Client: The target is a DUF1877 family protein from a Gammaproteobacteria bacterium.

Target sequence: MADVFILGPRSELEALSMEDAPEDNGYCLSAGPIDRESRAVLYAQLSGLFIDDALAHEQYDHSIDDQGPHLFALSAEMVTSMAAIDDDQNELVVGDWLASEPMGRHDLELVDVCQFLFDLSHFCQLAIQTPELGVFILSEG

Starting minibinder: SLSEKEVKELARDFLEEVRAGKFKKSDYPIKIMALGSHRVAFLYDRKEKEVSVFVFEKGKNPILYLFDDDNNFLEKKEGPPVNQ

Structure prediction before any mutation:
């Protein structure tokens, strides 16, 4: 199943359990086929980090069940970098991202990735405005 | 762009959804919607009893509108820069 980004209260998401629907604790954005490696490439491009270092910015929080799903939190640094993407530069950022090898495997259309990045950057902008909120990822694996 | 009157009506609609139980008993109900060329994010802080409405417009800092639990306008301010 696709990873799901969640913008929501840290306290409620840190207590997320099998009985909860994610949309009851925050606003959800599907990542589709854009997996952790693909997202780390984006952050590496934005930050100048090596890919292995960029991977560490999706930080494990807890598992809902032993077999998943698992909750991760975006680091404050990653949230800041994502929030700083200028909307006017969105297409250029996506163009460089789509040219990367992990993204090239997903057969995604530019317009769809631009919409995803626009939505995710706005999640991050809201999280900066409201310290009680964080950006989380719910992942099956 | 959105007028203050339009934002107030959107905030009222959001508060009605909160009161109807659409967000269960979350301490911070959140809704995000597209409205023309804008994205609008709503947050209700149950502890402070305030509705925040962030209006995002391409190339600009977000505008924050704040309302109380009776939908009275409290404040309008430009949000912090999202870059650096």
């Amino acid at each position: 199943m696709a990873d799901v980004f969640i913008l929501g209260p840290r306290s409620e998401l840190e207590a997320l359990s099998m009985e909860d629907a994610p949309e009851d604790n925050g606003y959800c954005l599907s990542a589709g086929p854009i997996d952790r490696e693909s997202r780390a490439v984006l952050y590496a491009q934005l930050s100048g980090l090596f890919i292995d270092d960029a991977l560490a910015h999706e930080q494990y929080d807890h598992s809902i069940d032993d077999q998943g799903p698992h909750l991760f939190a975006l680091s404050a640094e990653m949230v800041t970098s994502m929030a700083a993407i200028d909307d006017d530069q969105n297409e250029l950022v996506v163009g460089d991202w789509l040219a990367s090898e992990p993204m090239g495997r997903h057969d995604l259309e530019l317009v769809d990735v631009c919409q995803f990045l626009f939505d995710l950057s706005h999640f991050c902008q809201l999280a900066i405005q409201t310290p009680e909120l964080g950006v989380f990822i719910l992942s099956e694996g | 762009s959105l007028s203050e009157k339009e934002v107030k009506e959107l905030a009222r609609d959001f508060l009605e959804e909160v009161r109807a139980g659409k967000f269960k008993k979350s301490d911070y109900p959140i809704k995000i919607m597209a409205l023309g060329s804008h994205r609008v994010a709503f947050l209700y802080d149950r502890k402070e009893k305030e509705v925040s409405v962030f209006v995002f417009e391409k190339g600009k800092n977000p505008i924050l509108y704040l309302f109380d639990d009776d939908n009275n306008f409290l404040e309008k301010k430009e949000g912090p820069p999202v870059n650096q």

Consultant: Every structure and binding change here is computed by a model, not measured.

Client: After the binder swap I30→Q, does binding go down?

Consultant: Yes, it is predicted to fall. I30, on the first strand, rests against target G8 and L133, and with glutamine the model finds no reliable pose. A polar amide probably suits that nonpolar spot poorly. The starting design remains the current lead.

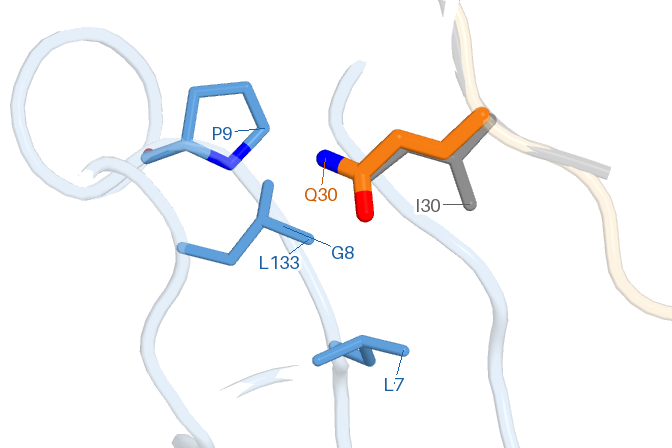
I30→Q overlaid on the earlier pose near target G8 and L133, with the old side chain gray, the new one orange and target residues blue. These views use one predicted model apiece and draw its polar contacts as dashes; the text follows the consensus of the predictions, so the two can differ.

Client: What verdict would you give S26→L with F56→D?

Consultant: Unfavourable; predicted binding drops, and the placement becomes uncertain. Binder S26, in a loop, hydrogen-bonds to target E12, which leucine's side chain cannot do. F56, on the third strand, covers target H122, Q125 and L126, a poor setting for a small acid. Either swap could be responsible.

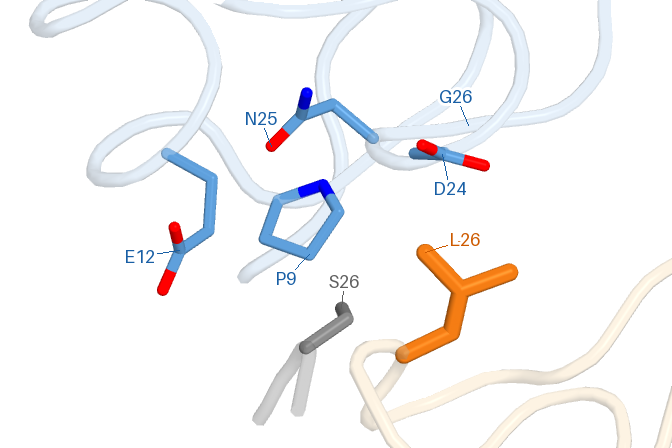
S26→L near target P9, E12 and D24.

Client: What's the likely effect of Y28→F with F56→E?

Consultant: Likely a loss in binding, with no dependable pose. Binder loop residue Y28 lies against target P9 and E132, and phenylalanine keeps its ring. I suspect the charge replacing F56 more, but this step cannot separate them.

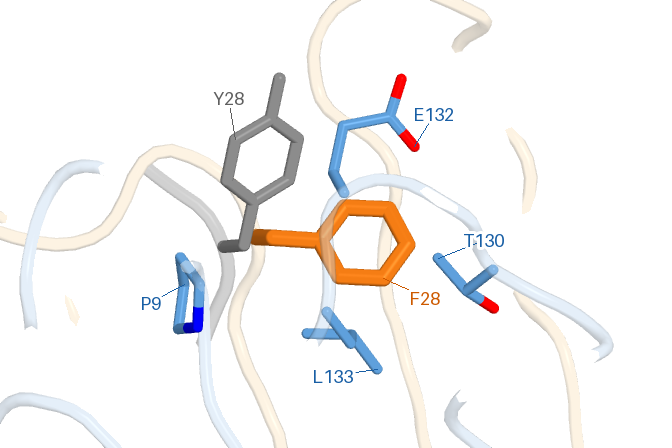
Y28→F near target P9 and E132.

Client: With D27→Q and L64→F, does binding fall?

Consultant: No, it is predicted to rise, and this becomes the current lead. Binder loop position 27 keeps its backbone hydrogen bond to target E12, while position 64, on the fourth strand, makes no lasting target contact either way. Removing a negative charge near E12 may help, but the contacts don't explain the gain.

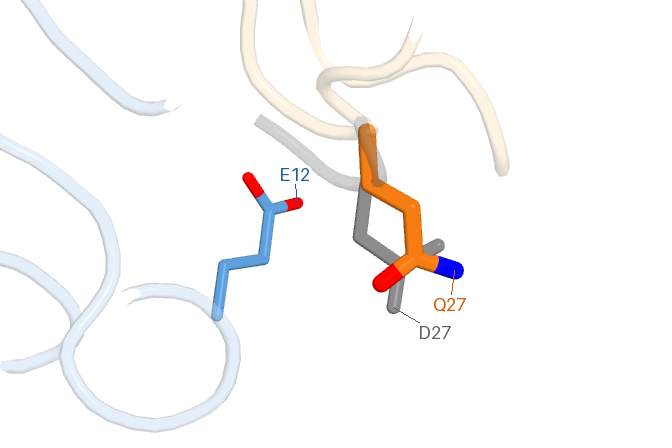
D27→Q beside target E12.

Client: What's your verdict on K5→E?

Consultant: Neutral; predicted binding is about flat. Position 5, in the binder's first helix, has no consistent target contact with either charge. The swap is not kept.

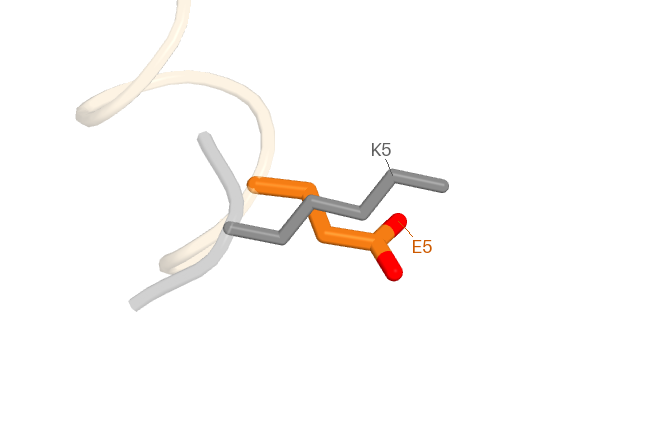
K5→E, with no target residue close enough to draw.

Client: What would you expect from F23→I with I32→M?

Consultant: Likely a large gain in binding, so both enter the current lead. Binder loop position 23 has no stable target contact before or after. On the first strand, I32 packs against target Y27 and F123 and makes a backbone hydrogen bond to Y27. The longer, flexible methionine keeps these and also reaches target L7, H122 and L126.

Binder K25 gains contact with target D24, and binder F56 and P62 with Q129, while R39 loses its salt bridge to target D119. Broader packing may contribute, but neither swap can take the credit alone.

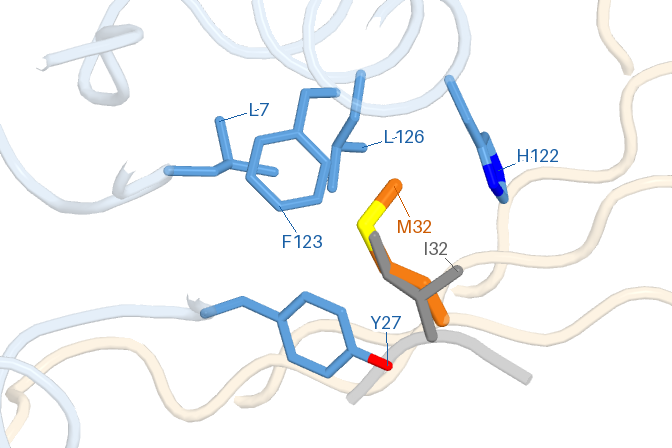
I32→M among target L7, Y27, H122, F123 and L126.

Client: On this new background, does K5→E lower binding?

Consultant: No, predicted binding stays roughly level. The helix position still makes no regular contact with the target, so the current lead keeps K5.

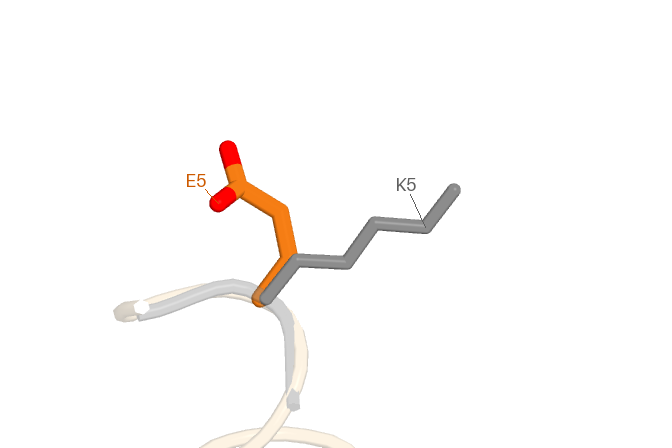
K5→E, with no target residue within drawing range.

Client: How would you judge Q27→Y with R39→H?

Consultant: Very unfavourable; predicted binding falls sharply. Binder R39, on the second strand, now forms a salt bridge with target D87 and hydrogen-bonds to Q125 and the F118 backbone. The shorter, mostly neutral histidine loses those links, though it still packs against F118 and H122 and hydrogen-bonds to H122.

Tyrosine at binder position 27 gives up the E12 bond and only grazes target E23 and D24. Binder M32 also loses its backbone bond to target Y27. Both swaps plausibly cost something.

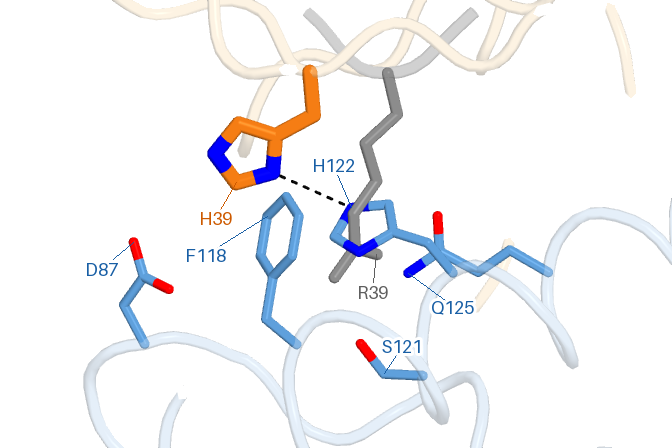
R39→H near target D87, F118, H122 and Q125.

Client: What's the likely effect of M33→Q?

Consultant: Likely a gain in binding, making it the current lead. This first-strand position merely brushes the target, at H122 before and F118 after, so its own contacts explain little. The pose shifts, however. Binder S26 and Q27 leave target E12, with S26 now hydrogen-bonding to the backbone of target E23. Binder Q27 and Y28 settle against target D24 as K25 leaves it. The benefit may come from this reseating.

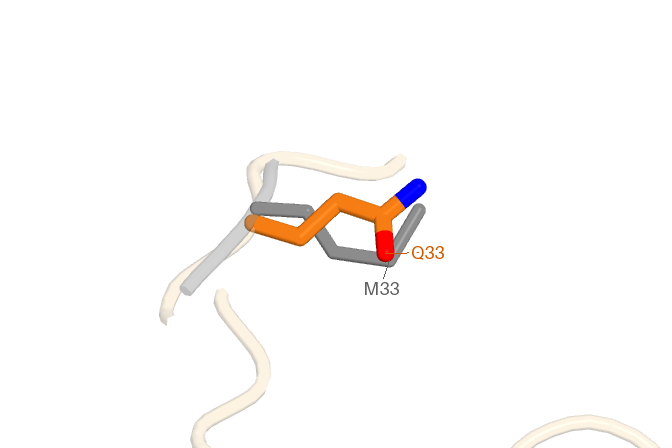
M33→Q with the old binder overlaid on the new pose and no target residue near enough to show.

Client: After L43→F, does binding go down?

Consultant: Yes, the predicted drop is large, and no convincing pose remains. Binder L43, on the second strand, fits against target Y27 and L126. Phenylalanine is hydrophobic too, so its bulkier, rigid ring is the probable problem.

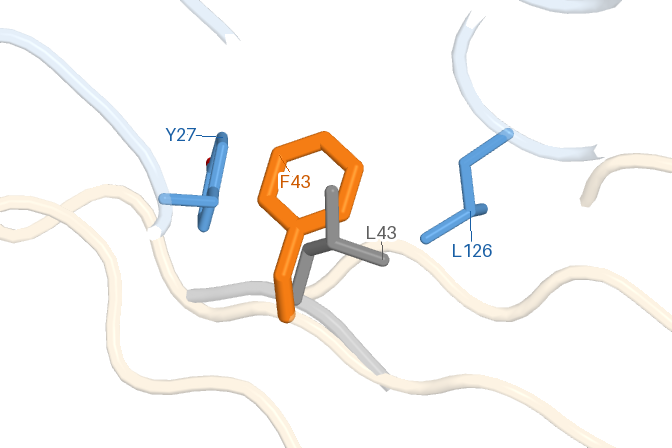
L43→F overlaid on the earlier pose beside target Y27 and L126.

Client: What verdict would you give Y28→K with R39→F?

Consultant: Unfavourable; predicted binding declines. Binder Y28 lies along target D24 through Y27, whereas lysine meets P9 and E132 in a shifted pose, with binder S26 back on target E12. Phenylalanine at 39 keeps the packing against target F118 and H122 but cannot pair with D87. As with histidine, losing that salt bridge may matter, though neither replacement comes alone.

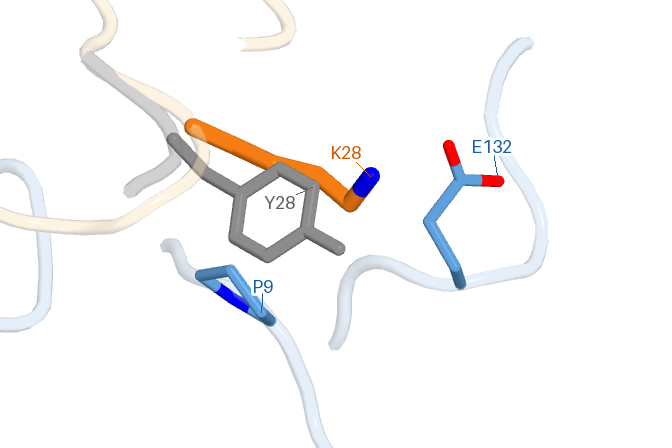
Y28→K near target P9 and E132, with the old binder overlaid on the new pose.

Client: What's likely to follow from Y44→L with F56→Y?

Consultant: Likely a large loss in binding, and the model cannot place the binder with confidence. Binder Y44, on the second strand, only skims target Y27, while F56 sits against target Q125, L126 and Q129. An added hydroxyl may fit badly there, or losing Y44 may unsettle the binder's own sheet.

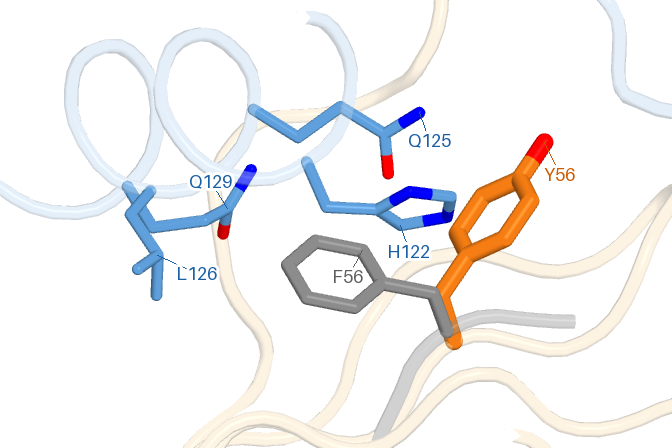
F56→Y overlaid on the earlier pose near target H122, Q125, L126 and Q129.

Client: Does binding fall with L43→E and F54→Y?

Consultant: Yes, it is predicted to fall steeply, leaving no trustworthy pose. Glutamate brings a charge to where leucine meets target Y27 and L126. Tyrosine adds a hydroxyl where binder F54, on the third strand, meets target L126, Q129 and T130. Both make a nonpolar contact more polar, and either could be the cause.

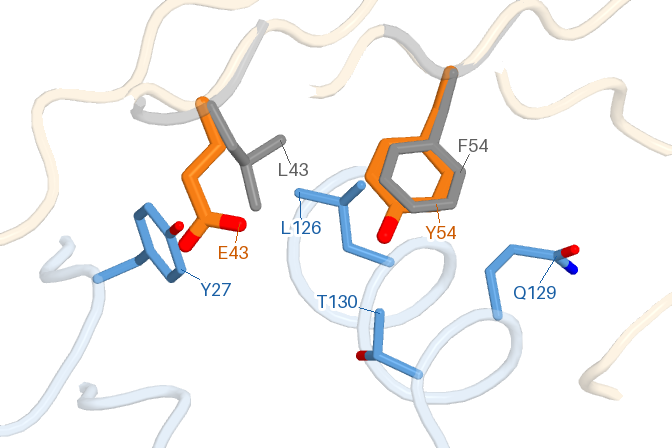
L43→E and F54→Y overlaid on the earlier pose near target Y27, L126, Q129 and T130.

Client: Your verdict on Q27→R with F56→H?

Consultant: Strongly unfavourable; predicted binding drops a long way and the pose is unresolved. Binder Q27 rests on target D24, which might seem to welcome arginine, but histidine puts a smaller, polar ring where F56 covers target L126. Every replacement for F56 so far is more polar and accompanies a loss. That suggests phenylalanine matters, although each comes with a second swap.

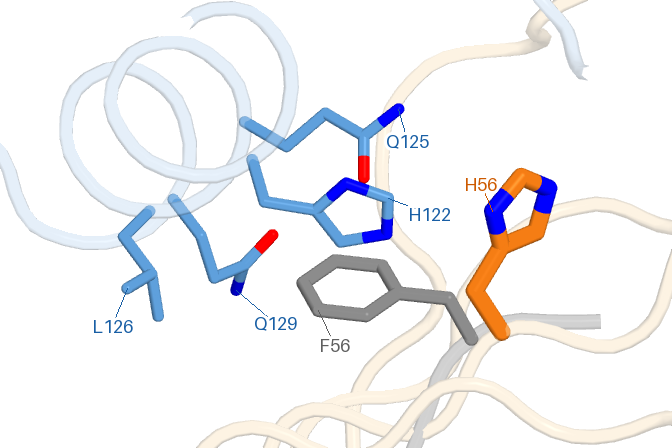
F56→H near target H122, Q125, L126 and Q129.

Client: What's the likely effect of K58→L?

Consultant: Likely a large loss in binding. Binder loop residue K58 forms salt bridges with target D86 and D88, while leucine only leans on D87. The pose shifts too, returning binder S26 and Q27 from target E23 and D24 to E12. The positive charge probably anchors the binder at this acidic loop.

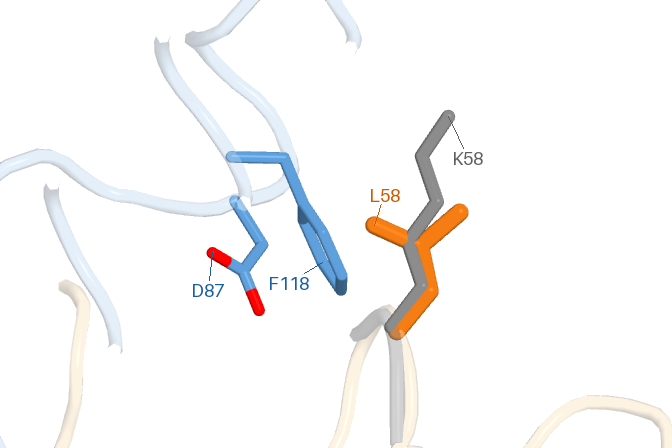
K58→L near target D87 and F118, with the old binder overlaid on the new pose.

Client: After M32→I, does binding go down?

Consultant: No, it is predicted to go up, and the swap is kept. In the present pose, binder M32 touches target D119 and H122. Isoleucine touches F118 and H122 instead, and binder R39 gains a salt bridge to target D88. A branched hydrophobic residue plausibly suits the strand and the aromatic neighbour. This restores the original residue, so methionine's earlier gain either depends on its context or owes more to F23→I.

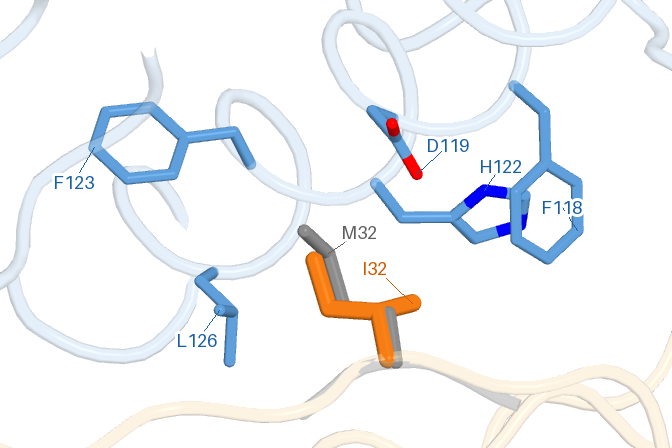
M32→I near target F118, D119 and H122.

Client: Which design is best overall?

Consultant: The current lead, carrying F23→I, D27→Q, M33→Q and L64→F. It is predicted to bind far better than the start, and its modelled interface is confident.

Final sequence: SLSEKEVKELARDFLEEVRAGKIKKSQYPIKIQALGSHRVAFLYDRKEKEVSVFVFEKGKNPIFYLFDDDNNFLEKKEGPPVNQ

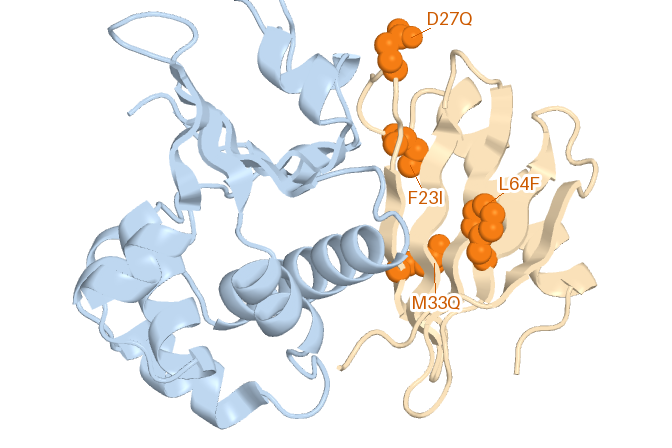
The final complex, with the target pale blue, the binder pale orange and side chains that differ from the start as orange spheres.

Client: What does this target want from a binder?

Consultant: The predictions favor a nonpolar sheet laid over the target's helix from F118 to Q129 and its nearby Y27. Binder I30 covers Y27 and F123, I32 and A34 meet F118, and A41, L43, F54 and F56 surround L126. Binder P62, P80 and V82 extend the contact toward target Q129, Q125 and A83.

At the edges, they favor long, positive side chains at binder 39 and 58, facing the target's acidic D86 to D88 loop. They also favor binder S26, Q27 and the aromatic Y28 seated along target E23 to Y27. Swaps with little direct contact, as at binder 33, can still help.

They argue against polarity at binder 30, extra bulk at 43 and removing the charge at 58. On the weaker evidence of paired swaps, avoid replacing R39 or putting charged or more polar groups at 43, 54 and 56.